Nanobody design against a Burkholderia ambifaria LprI domain protein

The target is the lysozyme inhibitor LprI N-terminal domain-containing protein of Burkholderia ambifaria.

Target sequence: MAALVFIIFNHWQVFAASISDDAFERCLARTQKDRLSCESDCGLILQGCYEEGISEATEKSDVLQSKIASKSGGACSTLASVYIEDAKVMERDISRRAALLPGWVASELSLNFARQRLSNLRAIEKSCRQLK

Starting nanobody (numbered sequentially, as is the target): QVQLVESGGRLVQTGGSLRLSCAASGDIEGILDMGWFRQAPGKEREFVAAIIVFRGSTYYADSVAGRFTISRDNAKNTVALQMNSLKPEDTAIYYCAAFVVDVRGGAQTYWGQGTQVTVSS

Co-folded model of the target and the binder:
């Protein structure tokens, strides 16, 4: 019992600490009144926030991949490229399967994929910069 | 389907305090936002306060900031509006609203029936 409570508590802390003020979060704050007062097609408001979040994270990842390619040695540039290629293949396959599920699963997963891709590229860039 | 029931509205004097409550029932697992709107006679309905349920983030209209506080009760599907330093201008029907996502990928806003708040001079 203590171990389960400890794991759940630590997971919540890590999850809360990793949530960033990105375009998705800003859109949720910006559109809250519109969501609460919406009369029709209200899912479009929320879907727009997912699209903003995915777009921002993807754009930032593209910029960062270009930075790694121009400033890093061959091994680091290759690592970033292979990671991006492999991640996109996995993300596409899983997203097609998630699209068959009801609810917001596909949108949540697509946003999480975009966020994680950016986070991992930042880790690659940081580690490679330190190697010189 | 989600049902919202407000309670706590009554007559109070200027400067007084009042606490409203909104209980949600039905398919409540998809509630993303809850909030309060109000409508005075002859006026358009206006936003008062809201909370993003998952995050706990709160937002207020300028006219009530510093006087009203929205919070969730321990029951998770209940929100409260603590109203302090009440003014005659706060007289209105107060409506609870919830933005609910559903398992079919849609979303919809639900409204309560409203509770009357009257602030006398």
């Amino acid at each position: 019992m203590a171990a389960l409570v400890f794991i759940i508590f630590n997971h919540w802390q890590v999850f809360a600490a990793s949530i960033s003020d990105d375009a998705f979060e800003r859109c949720l704050a910006r559109t809250q009144k519109d969501r609460l007062s919406c009369e029709s097609d209200c899912g479009l408001i929320l879907q727009g926030c997912y699209e903003e979040g995915i777009s921002e994270a993807t754009e930032k990842s593209d910029v960062l991949q270009s930075k790694i390619a121009s400033k890093s040695g061959g091994a680091c540039s290759t690592l970033a490229s292979v990671y991006i290629e492999d991640a996109k293949v996995m993300e596409r396959d899983i997203s097609r399967r998630a699209a068959l599920l009801p609810g917001w699963v596909a949108s949540e997963l697509s946003l999480n994929f975009a966020r994680q891709r950016l986070s991992n590229l930042r880790a690659i860039e940081k580690s490679c910069r330190q190697l010189k | 389907q989600v049902q919202l029931v407000e309670s706590g509205g009554r007559l109070v004097q200027t400067g007084g305090s009042l606490r409203l409550s909104c209980a949600a029932s039905g398919d409540i697992e998809g509630i993303l936002d809850m909030g309060w709107f109000r409508q005075a006679p002859g006026k358009e309905r206006e936003f008062v306060a809201a909370i993003i349920v998952f995050r706990g983030s709160t937002y207020y209209a300028d006219s009530v900031a510093g006087r009203f506080t929205i919070s969730r009760d321990n029951a998770k599907n209940t929100v409260a509006l603590q109203m302090n330093s009440l003014k005659p201008e706060d007289t209105a029907i107060y409506y609870c609203a919830a933005f609910v996502v559903d398992v079919r990928g849609g979303a919809q806003t639900y409204w309560g029936q409203g509770t009357q708040v009257t602030v006398s001079s």

All structures here are computed, and each effect is a prediction drawn from the modelled interface, not a measurement.

1. Phe99→Ser, in CDR3, replaces a ring that lies against target Arg35, Cys42 and Leu46. Predicted affinity decreases sharply, and the model finds no reliable binding position. Serine is probably too small and polar to cover this largely nonpolar patch.

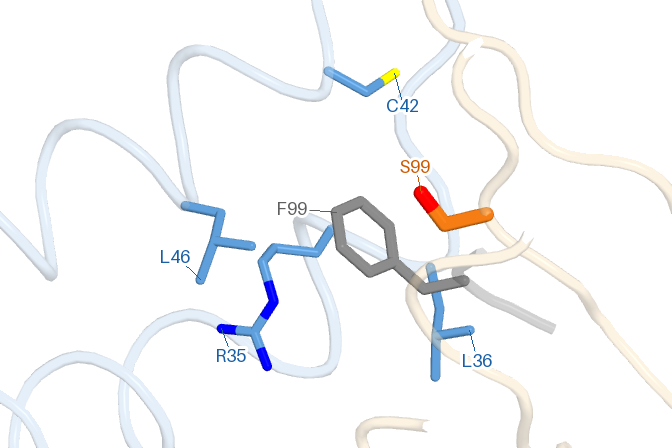
Phe99→Ser beside target Arg35, Leu36, Cys42 and Leu46, with the old side chain gray, the new one orange and target residues blue. The close-ups each come from a single predicted structure, whose polar contacts are dashed; a bond that most other predictions lack is treated as absent in the text.

2. Thr109→Val alters a CDR3 residue that touches target Leu36 and hydrogen-bonds to the backbone of target Arg35 and Cys38. Predicted affinity holds steady, and the swap is not kept. Valine loses those bonds but rests against target Leu36 and Cys38, so a similar shape may be enough.

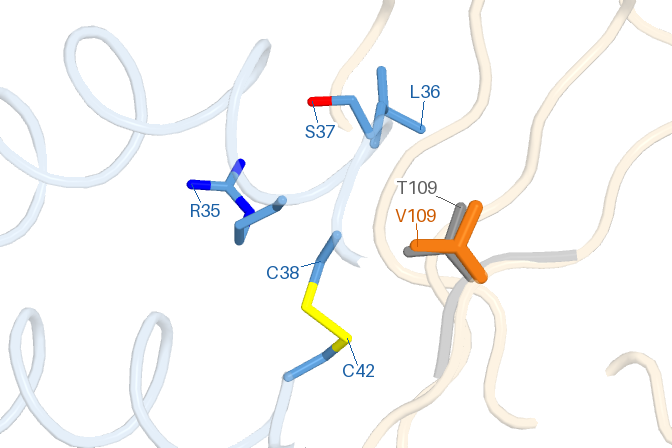
Thr109→Val near target Arg35, Leu36 and Cys38.

3. This variant combines Asp33→Phe in CDR1 with Ala107→Phe in CDR3. Asp33 forms a salt bridge with target Arg35, hydrogen-bonds to target Gln32 and touches target Leu36, while Ala107 meets target Cys42. The pair brings a large decrease in predicted affinity and leaves the docking uncertain. Lost polar bonds or crowding by either ring could be responsible.

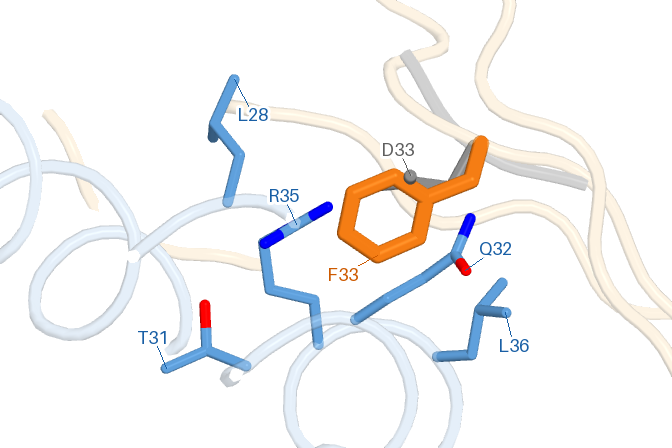
Asp33→Phe, laid onto the earlier design's pose, near target Gln32, Arg35 and Leu36.

4. Val101→Leu lengthens a CDR3 side chain that leans on target Trp104. Predicted affinity increases, and this variant becomes the working design. Leucine keeps that contact and also reaches target Leu46, probably burying more hydrophobic surface.

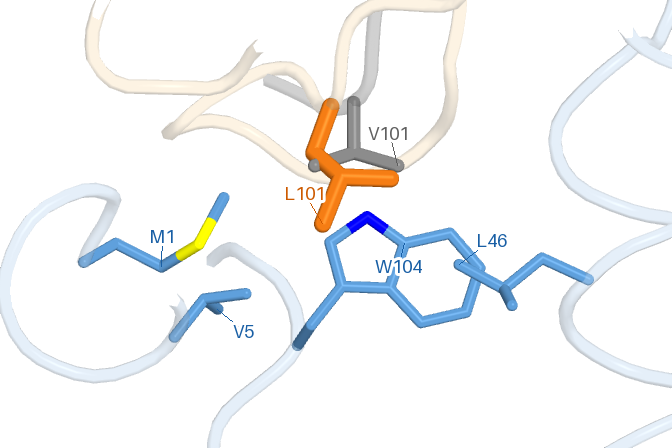
Val101→Leu near target Leu46 and Trp104.

5. Leu101→Tyr and Thr109→Asp come together in CDR3. Leu101 touches target Leu46 and Trp104; Thr109 touches target Leu36 and bonds to the backbone of target Arg35. Predicted affinity decreases steeply, with no dependable placement of the nanobody. Tyrosine may be too bulky, or aspartate's charge may be unwelcome beside backbone carbonyls, but the two cannot be separated.

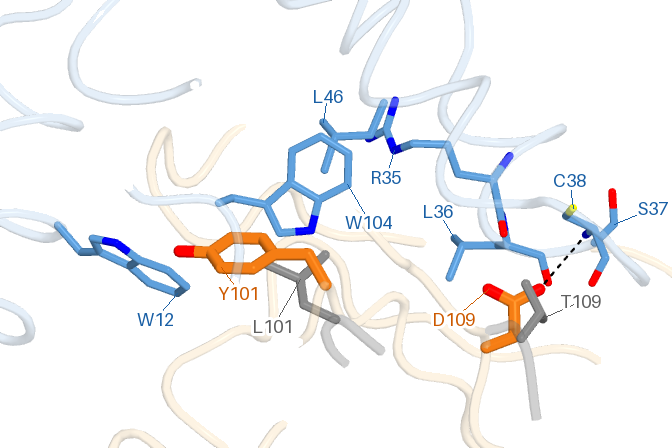
Leu101→Tyr and Thr109→Asp near target Arg35, Leu36, Leu46 and Trp104.

6. Ala97→Phe changes a residue at the base of CDR3 that only grazes target Leu36. A large decrease in predicted affinity follows, and the model cannot settle on a complex. So faint a contact explains little, though a ring might disturb the nanobody's own packing.

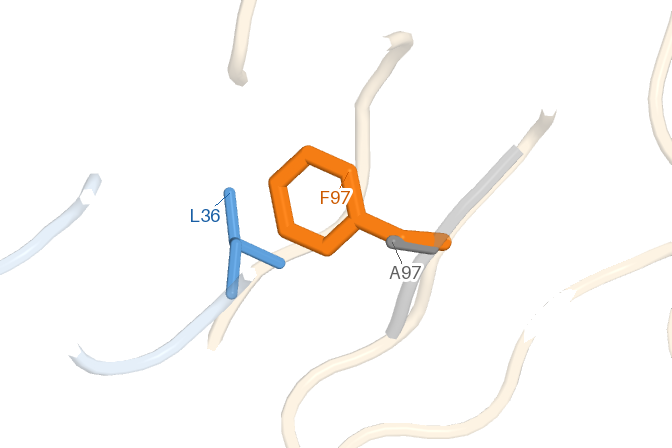
Ala97→Phe, laid onto the earlier design's pose, near target Leu36.

7. Tyr59→Gln, in CDR2, replaces a ring resting on target Ala29 and Gln32. Predicted affinity increases greatly, and the swap joins Leu101 in the working design. Glutamine hydrogen-bonds to target Gln32 and the backbone of target Ala29. Its flexible amide appears to suit this stretch of helix better than a ring does.

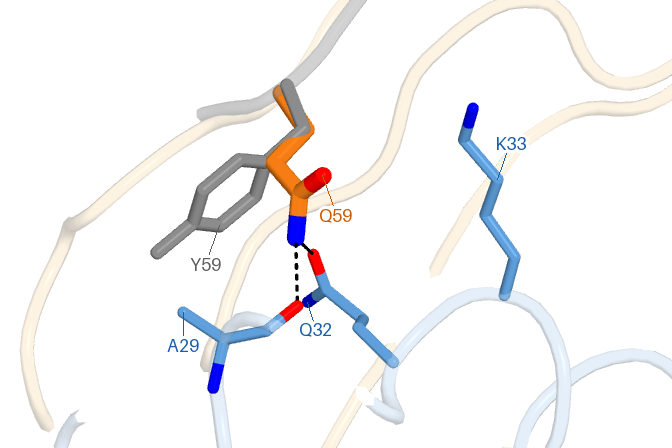
Tyr59→Gln near target Ala29, Gln32 and Lys33.

8. Phe99→Asp puts a negative charge in place of the ring covering target Arg35, Cys42 and Leu46. The result is a steep decrease in predicted affinity. Aspartate forms a salt bridge with target Arg35 but gives up target Cys42 and Leu46. As with serine, the missing nonpolar bulk is the likely cost, and pairing charges does not repay it.

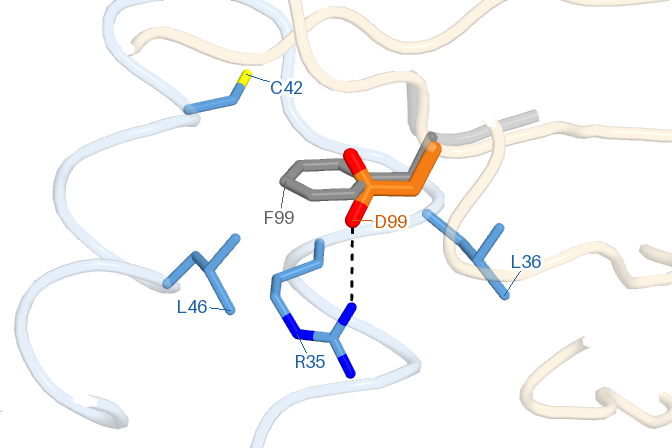
Phe99→Asp near target Arg35, Cys42 and Leu46.

9. Gly106→Tyr adds a side chain where the CDR3 backbone hydrogen-bonds to target Trp104. Predicted affinity decreases. The bond survives, but binder Phe99 loses touch with target Leu46, suggesting that the added bulk shifts the loop.

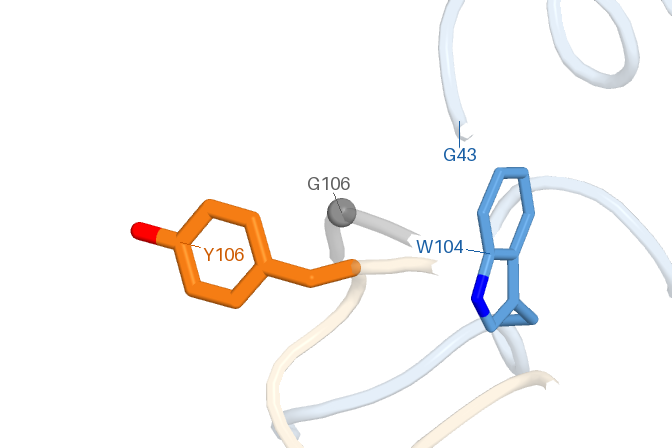
Gly106→Tyr near target Gly43 and Trp104.

10. Ile52→Leu in CDR2 is paired with Phe99→Tyr. Ile52 sits against target Leu28, and Phe99 against target Arg35, Cys42 and Leu46. Predicted affinity increases, so both swaps enter the working design. Tyrosine retains the ring's contacts and adds a hydrogen bond to the backbone of target Cys42, while Leu52 merely brushes target Leu28, Gln32 and Arg35. The new bond is a plausible contributor, but neither swap is tested alone.

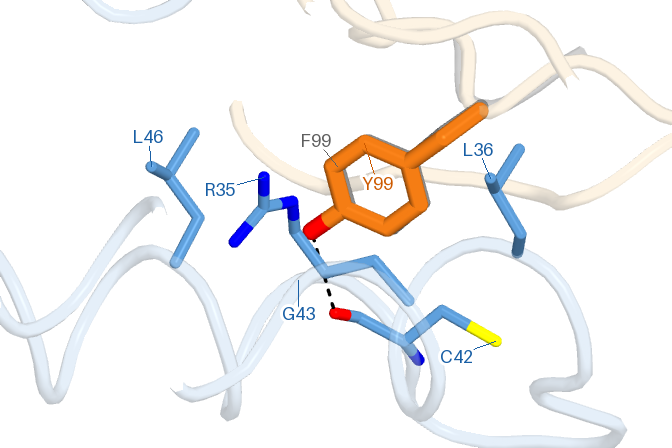
Phe99→Tyr near target Arg35, Cys42 and Leu46.

11. Ala98→Pro alters a CDR3 residue in faint contact with target Leu36. Here predicted affinity decreases. Proline's contact is just as faint and binder Leu52 now meets target Leu28, but binder Gln59 loses its bond to target Gln32 and binder Ala107 leaves target Cys42. Proline's constrained backbone may change how the nanobody sits.

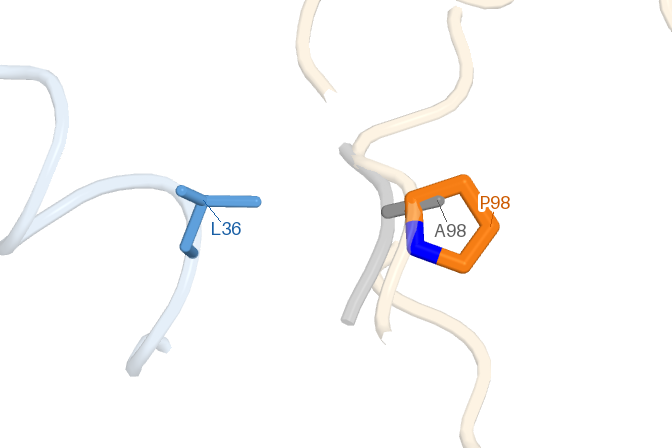
Ala98→Pro near target Leu36.

12. Val103→Ala trims a CDR3 residue whose backbone hydrogen-bonds to that of target Gly103. Predicted affinity is essentially unchanged, and valine stays. Alanine makes the same bond, so the side chain seems to contribute little.

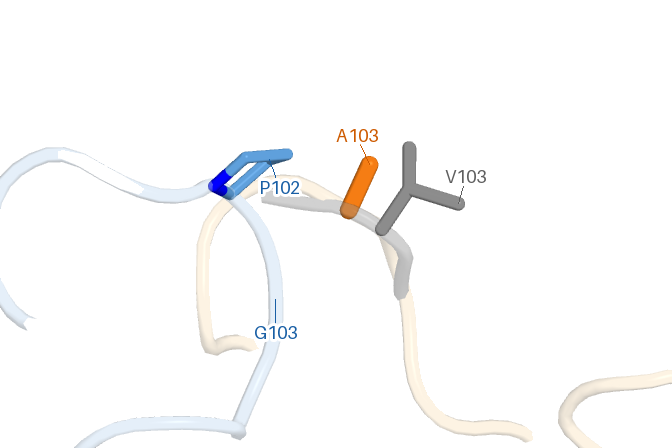
Val103→Ala near target Pro102 and Gly103.

13. Thr109→Met replaces the threonine that touches target Leu36 and bonds to the backbone of target Arg35. This variant shows a decrease in predicted affinity. Methionine keeps only the contact with target Leu36. Other contacts rearrange, and binder Asp33 loses its bond to target Gln32. Since valine is tolerated without a hydroxyl, methionine's length is the likelier problem.

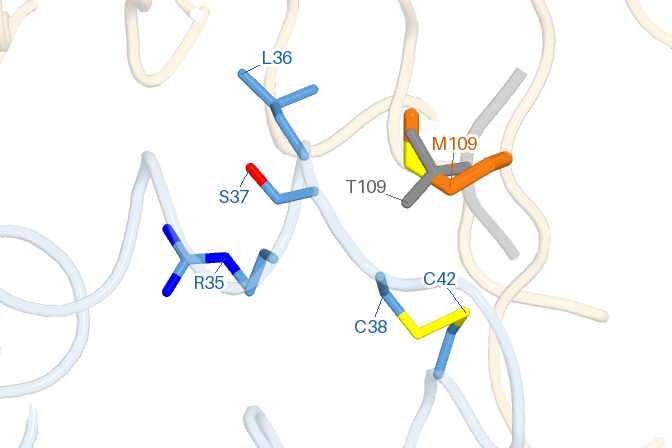
Thr109→Met near target Arg35, Leu36 and Cys38.

14. Ala107→Met and Thr109→Gln lengthen two CDR3 side chains. Ala107 meets target Cys42, and Thr109 meets target Arg35 and Leu36. Predicted affinity decreases by a wide margin. Met107 reaches target Gly43, Leu46 and Trp104, and Gln109 bonds to the backbone of target Arg35, Leu36 and Cys38. However, binder Leu32 leaves target Leu46, and binder Asp33 and Gln59 lose their bonds to target Gln32 and Ala29, respectively. Either longer side chain may push the interface out of alignment.

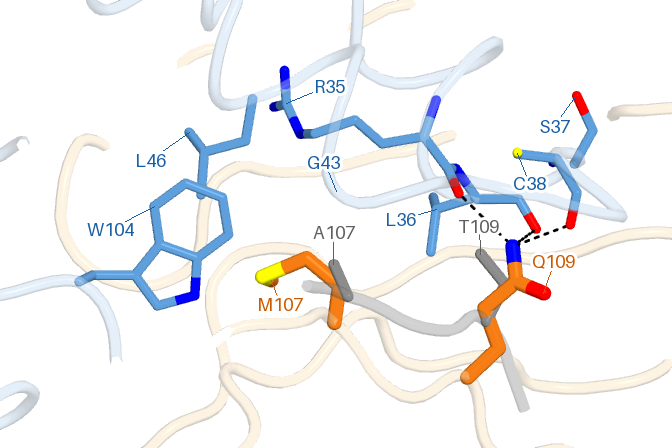
Ala107→Met and Thr109→Gln near target Arg35, Leu36, Cys38, Gly43, Leu46 and Trp104.

15. Phe54→Asn changes a CDR2 residue with no lasting hold on the target. Predicted affinity stays about level, and the swap is set aside. Asparagine finds no steady partner either, which fits a position outside the interface.

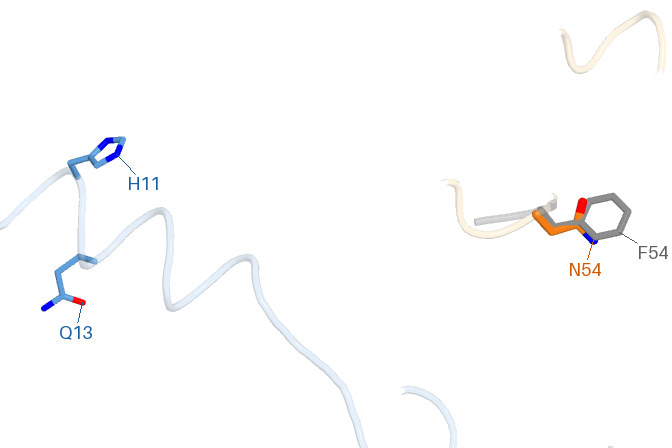
Phe54→Asn with target His11 and Gln13.

16. Ala50→Thr enlarges a CDR2 residue that sits against target Gln32. Predicted affinity decreases. Threonine still touches target Gln32, and the backbone of binder Ser57 gains a bond to it, but binder Asp33 loses its own and binder Tyr99 slips off target Leu46. There seems to be little spare room here.

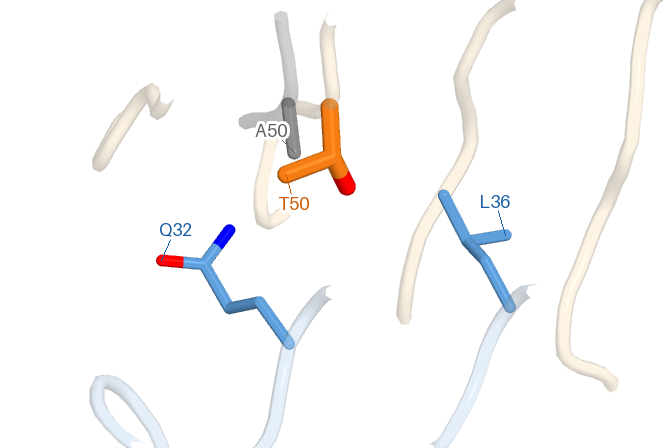
Ala50→Thr near target Gln32 and Leu36.

17. Gly106→Ser adds a small side chain at the backbone hydrogen bond to target Trp104. There is no appreciable change in predicted affinity, and glycine stays. The bond persists, and serine is presumably small enough to avoid the shift seen with tyrosine.

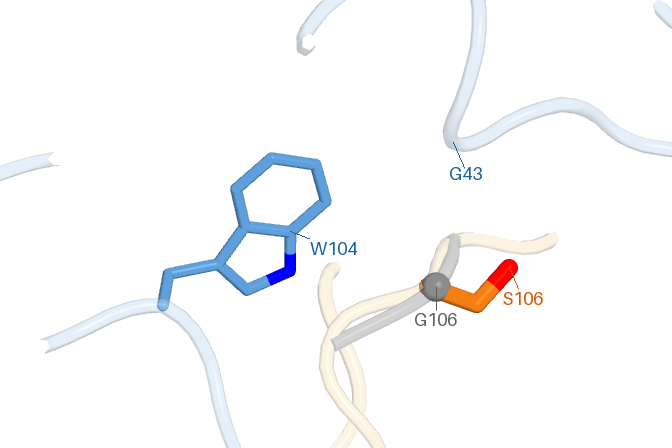
Gly106→Ser near target Gly43 and Trp104.

The best design overall is variant 10, carrying Ile52→Leu, Tyr59→Gln, Phe99→Tyr and Val101→Leu. Its interface is modelled with confidence, and its predicted affinity is far above that of the starting nanobody.

Final sequence: QVQLVESGGRLVQTGGSLRLSCAASGDIEGILDMGWFRQAPGKEREFVAAILVFRGSTQYADSVAGRFTISRDNAKNTVALQMNSLKPEDTAIYYCAAYVLDVRGGAQTYWGQGTQVTVSS

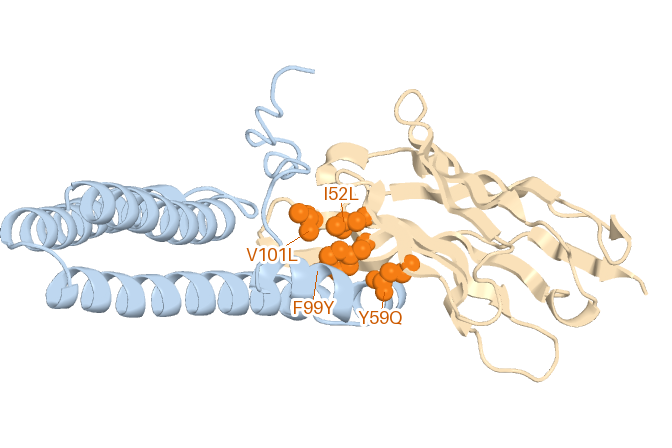
The whole final complex, with the target pale blue, the binder pale orange and side chains that differ from the start as orange spheres.

Against this target, the predictions favor an aromatic ring at binder position 99 over target Arg35, Cys42 and Leu46, with leucine at 101 spanning target Leu46 and Trp104. They favor glutamine at binder position 59, hydrogen-bonding to target Ala29 and Gln32. Binder Asp33 pairs with target Arg35 and Gln32, and several poorer variants lose the latter bond, although Asp33 is never swapped alone. Untested support comes from binder Leu32, Phe37, Phe47, Arg55 and Trp111, which meet target Leu46, Leu36, Lys33, Glu25 and Ser37, respectively.

Elsewhere the predictions favor compact residues on the binder: alanine at 50, 97 and 98, glycine or serine at 106, and threonine or valine at 109. Positions 103 and 106 hold the target's Gly103–Trp104 loop through their backbones. Ala107 may also need to stay small, though it is only enlarged alongside other swaps. The predictions weigh against small polar or acidic residues at 99, proline at 98, and added bulk whose new contacts displace existing ones.